# Nanobody variants against ribosomal protein bS6

The target is small ribosomal subunit protein bS6 from Bacteroidota.

Target sequence: MKRHYETVFILTPVLSQIKVEETVEKIQNFLKEKNAMVEYHESWGLKKLAYSINNKTTGYYELIQFQIDYTKASKNKNIISDLDLNFKRDEKVIRFLTVKLDKYALVYAKNRIQKIKSFKIDNYDR

Starting nanobody, the first template, numbered sequentially: DVQLVESGGGLVQAGGSLRLSCAASGFTLSSKWEYWGRQAPGKGREWVSDISVNTGDTYYASSVKGRFTISRDNAKNTLYLQMNNLKPEDTALYYCVKTYQLAEGLYEKVWGQGTQVTVSS

Predicted structure:
Amino acid sequence: MKRHYETVFILTPVLSQIKVEETVEKIQNFLKEKNAMVEYHESWGLKKLAYSINNKTTGYYELIQFQIDYTKASKNKNIISDLDLNFKRDEKVIRFLTVKLDKYALVYAKNRIQKIKSFKIDNYDR
Amino acid sequence: DVQLVESGGGLVQAGGSLRLSCAASGFTLSSKWEYWGRQAPGKGREWVSDISVNTGDTYYASSVKGRFTISRDNAKNTLYLQMNNLKPEDTALYYCVKTYQLAEGLYEKVWGQGTQVTVSS
């Protein structure tokens, strides 16, 4: 059985762009090493937080969507808990949310990705 | 909103002991994971030890295993680090981090300001 997940994590605003990219790459490589398939990644940039976290009012938002095939070996069984361990121990991560996408949320996510790609193509022609 | 306050740092001779405390204020929710980190002068931050609140499982960095003990007082919602046989290499700003579950799958981390530990030779 394949299940689709979305993780959104917020990084401290006191990072260089290079450090933001390194953290995202670390998470993507962790997922790939655990045989999860990274399906989509989107950076939302520096955003205002709904409330202050550790005296920060902004943070770098990152979104990763991935798929886990639970019909494969037992090492896929602990991926979400291991991902949570990665986030909790990473000094750069201030908040994280991982959710399983049901079939309606998955359709919405795919449609949103197609819409984003369509806007990029139209903009390049100009 | 939530504040973490570390205490118990200070100047100590090599071979000595200190006990660090981390108290939370501002709300009554229990965290899910708690850890101690440290930052030595001119170095990056280093994870030292963590504890799972629900299971009580403890983990240690190899550099401190056997010398440091992490523990909690559940009634006081207070995290401790007992540091024995201190070495000059242990000189650092020690800070606690608590991870709270705000909703299913949603976690938020809170850091304290830290408490200075200085170990003289």

All structures and binding effects described here are computed; none is measured.

## 1. E108F

Binder Glu108, in CDR3, forms a salt bridge with target Arg95, hydrogen-bonds to Tyr51 and lies against Tyr51 and Ile53. Does E108F impair binding?

Result: Yes, predicted binding is impaired, and the template stays. The variant cannot be placed reliably on the target. Phenylalanine offers neither a charge nor a hydrogen-bonding group, and its hydrophobic ring probably cannot make up for them.

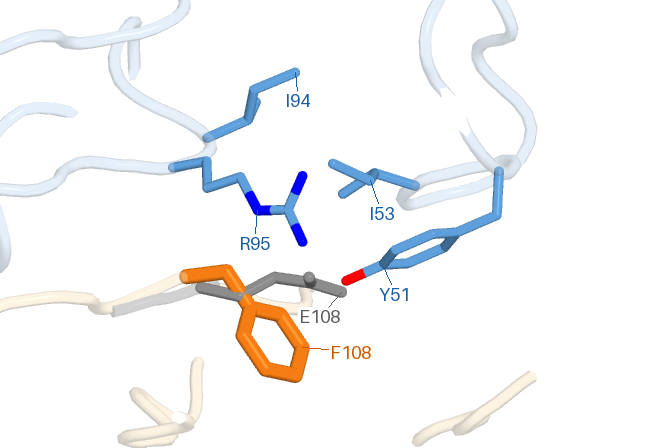
E108F overlaid on the template's pose, with the old side chain gray, the new one orange and target Tyr51, Ile53, Ile94 and Arg95 blue. In every panel, a dashed line is a polar contact in that particular model; the text follows the consensus of the predictions, so the two can differ.

## 2. W33A

Binder Trp33, in CDR1, rests against Asp84 and Lys88 on a target helix. Is W33A a gain, a loss or a wash?

Result: A predicted loss, so Trp33 stays. No dependable binding arrangement emerges. Cutting the ring system back to a methyl group likely leaves this face of the helix uncovered.

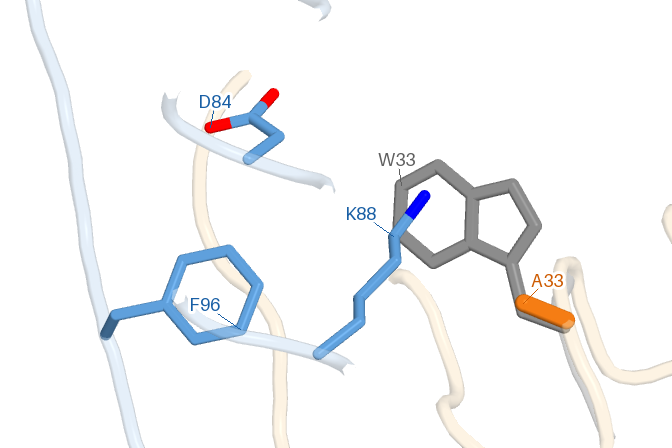
W33A beside target Asp84, Lys88 and Phe96.

## 3. G105D

Binder Gly105, in CDR3, makes a backbone-to-backbone hydrogen bond with Thr98 on a target strand. What consequence does G105D have for binding?

Result: Predicted binding becomes much weaker, and the change is dropped. The variant's position is uncertain. Glycine fits tight spaces and adopts backbone angles that strain other residues, and the loop may need either property to pair with the strand.

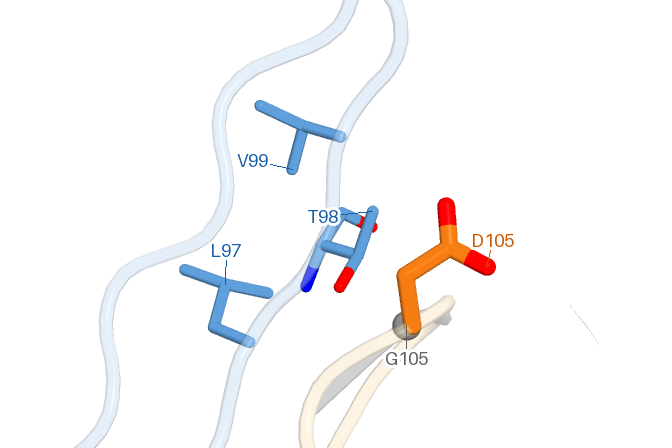
G105D overlaid on the template's pose, near target Leu97, Thr98 and Val99.

## 4. S31D/T99N

Binder Ser31, in CDR1, has no steady partner, while Thr99, in CDR3, leans on target Phe96. Does S31D/T99N impair binding?

Result: No, it improves predicted binding and becomes the template. Asn99 lies against target Lys88 and hydrogen-bonds to its backbone, while Asp31 makes no lasting contact. Binder Trp33 gains packing with target Leu85, and binder Tyr107 with Lys88, although hydrogen bonds to target Asn54 and Glu91 are lost. A closer hold on the helix may explain the gain, but neither change is tested alone.

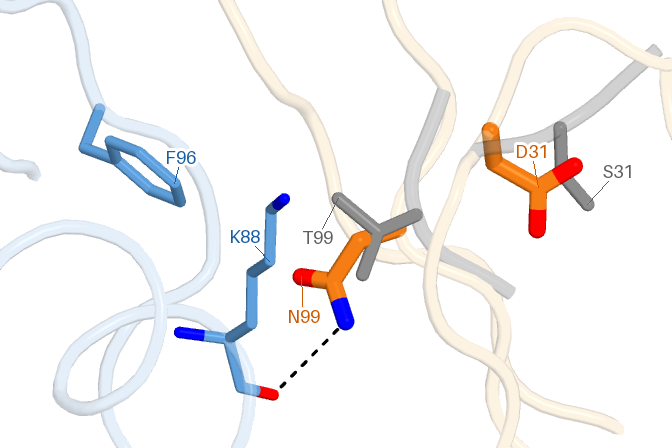
S31D/T99N with target Lys88 and Phe96.

## 5. W33Y/T58I

Binder Trp33 now covers target Leu85 and Lys88, while Thr58, in CDR2, has no regular contact. Quick check on W33Y/T58I: gain, loss or wash?

Result: A predicted wash, so the template stays. Tyr33 keeps both contacts and adds packing and a hydrogen bond with target Arg89; Ile58 finds no steady partner. Binder Lys109 trades packing against target Lys88 for Val93. The added hydrogen bond may only repay the cost of stripping water from its partners.

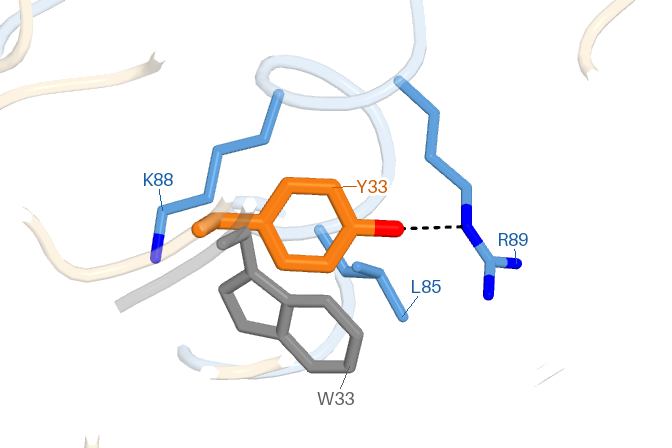
W33Y beside target Leu85, Lys88 and Arg89.

## 6. E104Y/K109D

In CDR3, binder Glu104 only grazes target Leu97. Binder Lys109 hydrogen-bonds to the target backbone at Phe87, Lys88, Asp90 and Val93, pairs its own backbone with Ile94, and rests against Lys88 and Ile94. What does E104Y/K109D do to binding?

Result: Predicted binding becomes far weaker, and neither change is kept. The complex cannot be modelled with confidence. Lysine's positive tip suits the backbone carbonyls at the end of the target helix, whereas aspartate is short and negative. That makes K109D the likelier cause, though E104Y may contribute.

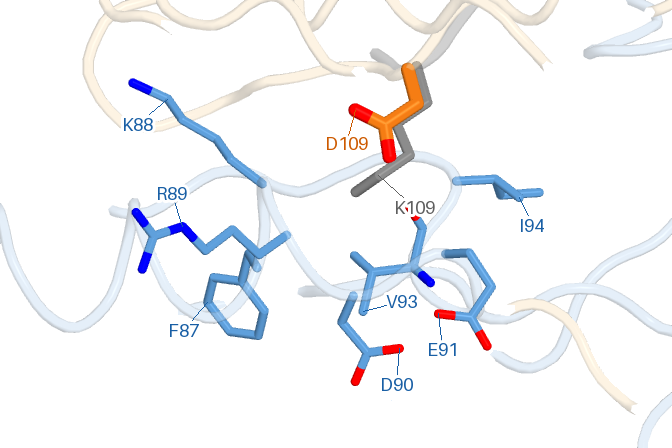
K109D overlaid on the template's pose, among target Phe87 through Glu91, Val93 and Ile94.

## 7. E104D/G105D

Binder Glu104 brushes target Leu97, and its neighbour Gly105 bonds to the backbone of target Thr98. Does E104D/G105D impair binding?

Result: Yes, predicted binding is severely impaired, and the template stays. No reliable pose is found. G105D alone causes a large loss in the starting design, so it is probably enough to explain this one.

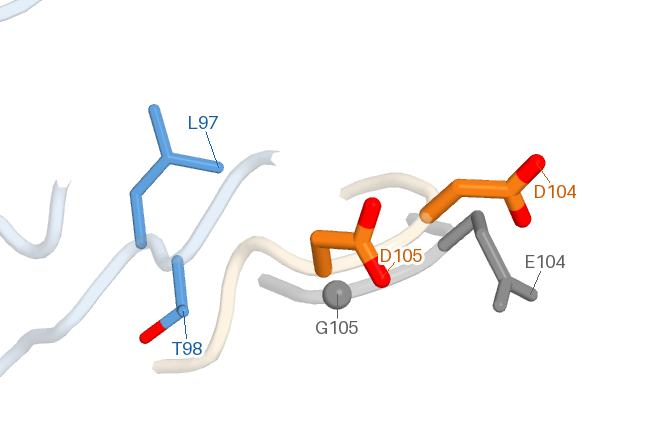
E104D/G105D beside target Leu97 and Thr98.

## 8. Y35F/E104Y/K109L

Binder Tyr35, in CDR1, lightly touches target Lys88, Arg89 and Glu91. Binder Glu104 skims target Leu97, and Lys109 bonds to the target backbone around the helix end. Is Y35F/E104Y/K109L a gain, a loss or a wash?

Result: A large predicted loss, and the changes are discarded. The binder has no clear placement. Leucine can mimic lysine's hydrocarbon stem but not its hydrogen-bonding tip, which may be what matters. Both variants that replace Lys109 also carry E104Y, however, so the cause is not isolated.

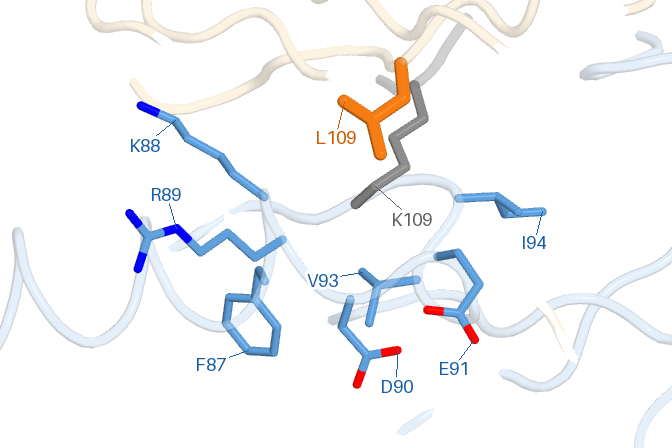
K109L overlaid on the template's pose, among target Phe87 through Glu91, Val93 and Ile94.

## 9. Y59W/N99Y/L102Q

Binder Asn99 bonds to the backbone of target Lys88. Binder Tyr59, in CDR2, just reaches target Arg89, and Leu102, in CDR3, grazes target Tyr51 and Arg95. What consequence does Y59W/N99Y/L102Q have?

Result: Predicted binding becomes much weaker, and the template stays. The modelled arrangement is too uncertain to read. A bulky tyrosine at 99 could forfeit the backbone bond and crowd the helix, but the other changes may share the blame.

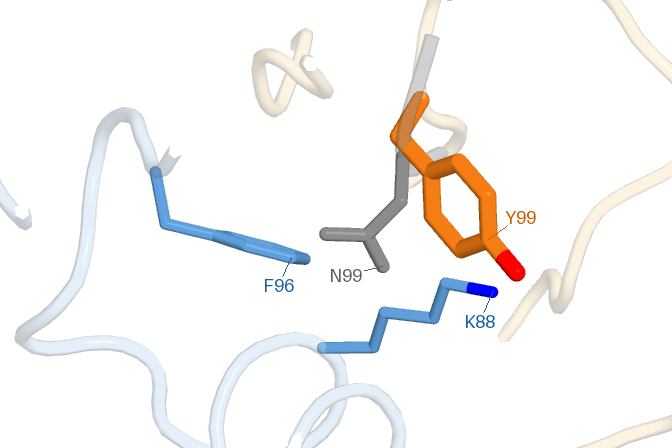
N99Y overlaid on the template's pose, near target Lys88 and Phe96.

## 10. K32R/E104D/E108D

Binder Lys32, in CDR1, and Glu104 make glancing contact with target Lys88 and Leu97, respectively. Binder Glu108 engages target Tyr51, Ile53 and Arg95. Does K32R/E104D/E108D impair binding?

Result: Yes, predicted binding is impaired, and nothing is carried forward. Asp108 keeps the salt bridge to target Arg95 but loses Tyr51 and Ile53. Asp104 picks up a hydrogen bond to Tyr51, Arg32 has no steady partner, and binder Gly105 loses its bond to target Thr98. Every charge is preserved, which suggests that side-chain reach matters too, perhaps most at 108.

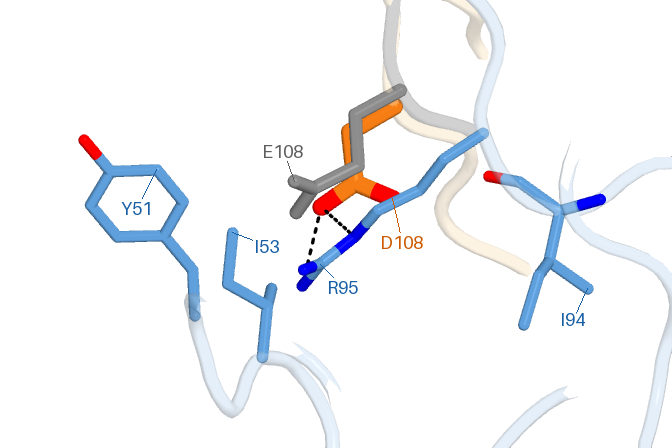
E108D beside target Tyr51, Ile53, Ile94 and Arg95.

## 11. E104M/G105P

Binder Glu104 sits at the fringe of target Leu97, while Gly105 pairs with the target backbone at Thr98. Quick check on E104M/G105P: gain, loss or wash?

Result: A large predicted loss, so the template stays. No trustworthy complex emerges. Proline restricts the backbone and lacks an amide hydrogen, so it plausibly disrupts strand pairing. E104M is not tested separately, but every variant that replaces Gly105 fares badly.

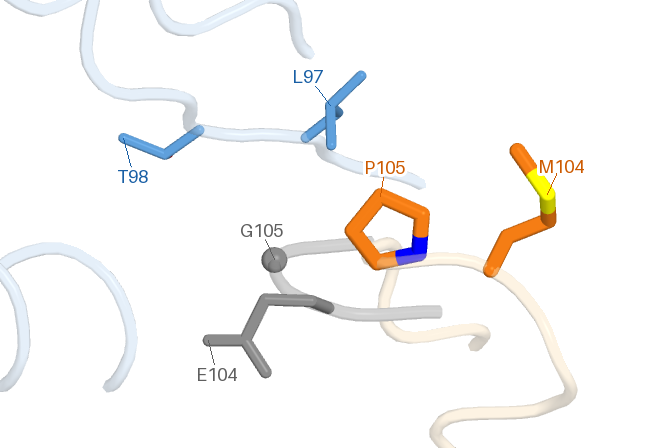
E104M/G105P overlaid on the template's pose, near target Leu97 and Thr98.

## 12. L102D

Binder Leu102 makes only marginal contact with target Tyr51 and Arg95. What does L102D do to binding?

Result: Predicted binding becomes far weaker, and Leu102 stays. The variant has no well-defined pose, and leucine's faint contacts do not explain so large an effect. It may help shape CDR3, or a new negative charge may repel binder Glu104 and Glu108.

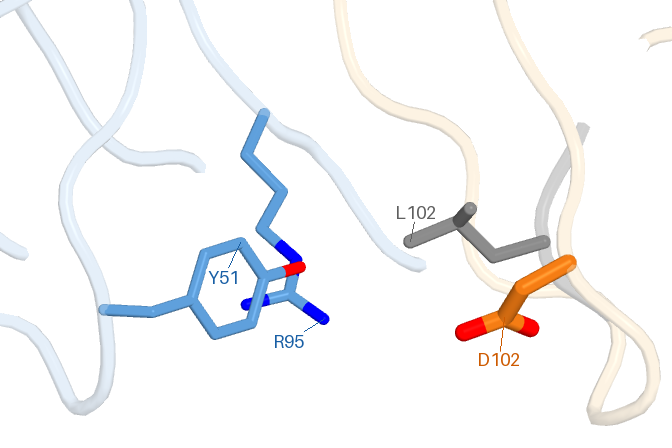
L102D overlaid on the template's pose, near target Tyr51 and Arg95.

## 13. W33F

Binder Trp33 lies across Leu85 and Lys88 of the target helix. Does W33F impair binding?

Result: No, it improves predicted binding and joins the template. Phe33 keeps both contacts and also meets target Arg89. A compact nonpolar ring seems to suit the leucine and the hydrocarbon stems of lysine and arginine. Alanine is probably too small, while tyrosine, tried only alongside T58I, brings a hydroxyl that may be costly to bury.

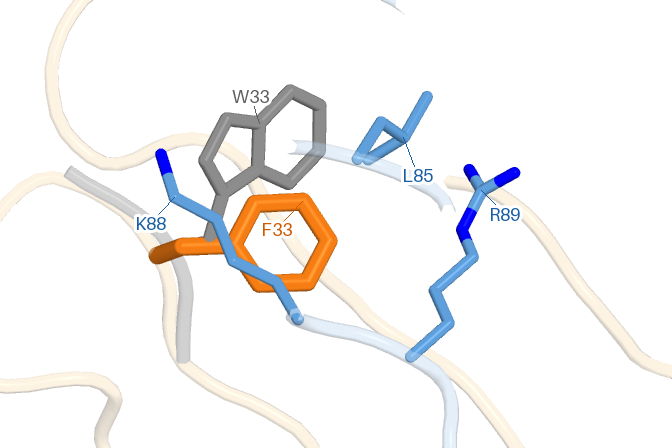
W33F beside target Leu85, Lys88 and Arg89.

## 14. S52N/V53S/Y100R

Binder Ser52 and Val53, in CDR2, and Tyr100, in CDR3, all lack steady contact with the target. Is S52N/V53S/Y100R a gain, a loss or a wash?

Result: A predicted gain, and this variant becomes the template. None of the new residues engages the target consistently. Elsewhere, binder Asp31 gains a salt bridge with target Lys88, while binder Lys109 stops packing against that lysine. The benefit may be indirect, through loop positioning, and cannot be assigned to one change.

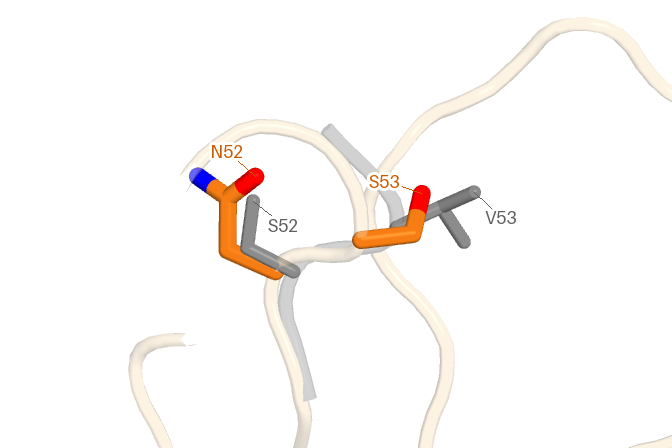
S52N/V53S, with no target residue close enough to be drawn.

## 15. D50N

Binder Asp50, in CDR2, forms a salt bridge with target Arg89. What consequence does D50N have for binding?

Result: Predicted binding becomes weaker, so Asp50 stays. Asn50 hardly reaches Arg89. Binder Asp31 also loses its salt bridge to target Lys88, and binder Tyr35 its hydrogen bond to target Glu91. Asparagine is about the size of aspartate, so the missing charge is the likely cause.

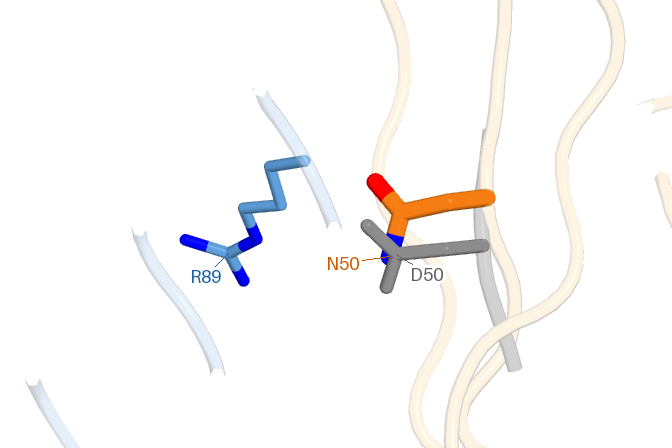
D50N beside target Arg89.

## 16. D31Q

Binder Asp31 now pairs its charge with target Lys88. Does D31Q impair binding?

Result: Yes, predicted binding is impaired, and Asp31 is retained. Gln31 makes no lasting contact. A neutral amide cannot form the salt bridge, which suggests that this charge pair contributes in the present template.

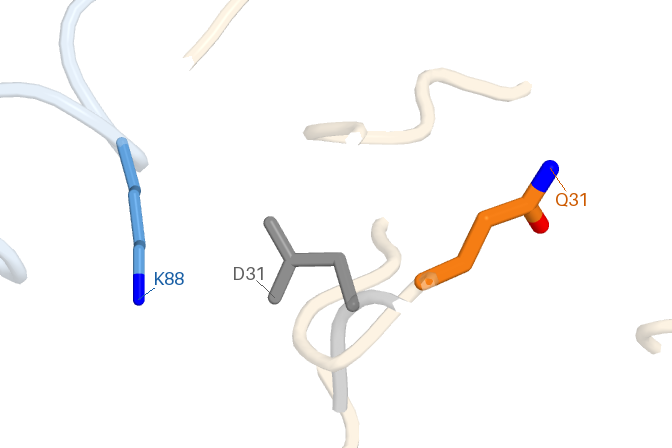
D31Q beside target Lys88.

## 17. Y59W/Y107N

Binder Tyr59 now rests on target Arg89. Binder Tyr107, in CDR3, lies against target Lys88 and Phe96 and pairs with the Phe96 backbone. Quick check on Y59W/Y107N: gain, loss or wash?

Result: A large predicted loss, and the template stays. Trp59 still meets Arg89, and Asn107 keeps its Phe96 contacts but loses Lys88. Binder Asn99 loses its backbone bond to Lys88, and binder Phe33 and Glu108 stop packing against target Arg89 and Ile53, respectively. The Tyr107 ring probably braces the interface between helix and strand, though Y59W may also play a part.

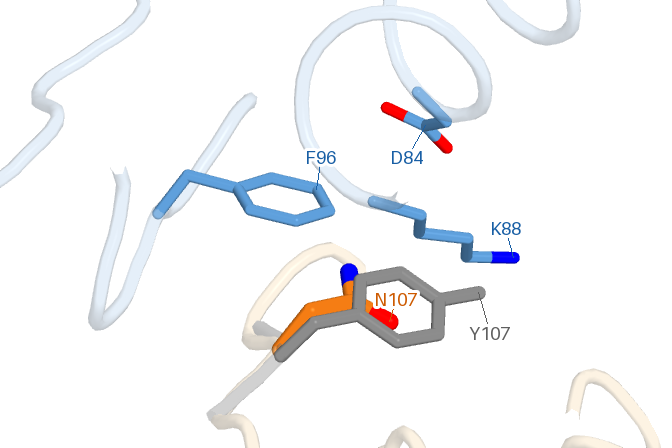
Y107N beside target Asp84, Lys88 and Phe96.

## The best design and what the target favors

The best design carries S31D/W33F/S52N/V53S/T99N/Y100R. It is predicted to bind far better than the starting nanobody, and its interface is modelled with confidence.

Final sequence: DVQLVESGGGLVQAGGSLRLSCAASGFTLSDKFEYWGRQAPGKGREWVSDINSNTGDTYYASSVKGRFTISRDNAKNTLYLQMNNLKPEDTALYYCVKNRQLAEGLYEKVWGQGTQVTVSS

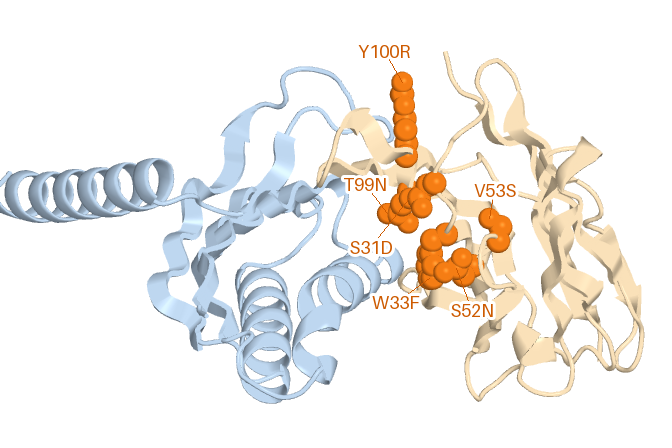
The final complex, with the target pale blue, the binder pale orange and side chains that differ from the start as orange spheres.

Along the target strand from Ile94 to Thr98, the predictions favor a CDR3 that pairs backbone to backbone through Gly105, Tyr107 and Lys109. They favor glycine at binder position 105 and a long acidic side chain at 108 that reaches both target Arg95 and Tyr51. Variants with several changes also point to an aromatic ring at 107 and lysine at 109.

On the target helix, they favor phenylalanine at binder position 33, with acids at 31 and 50 opposite target Lys88 and Arg89. In the final model, binder Asn99 bonds to the helix backbone, while binder Tyr35 and Tyr95 hydrogen-bond to target Glu91.

The predictions argue against replacing binder Gly105 or Lys109, removing the rings at 33 or 107, neutralizing the acids at 31 or 50, and shortening Glu108 or making it hydrophobic. They also disfavor aspartate at 102, even though the leucine there scarcely meets the target.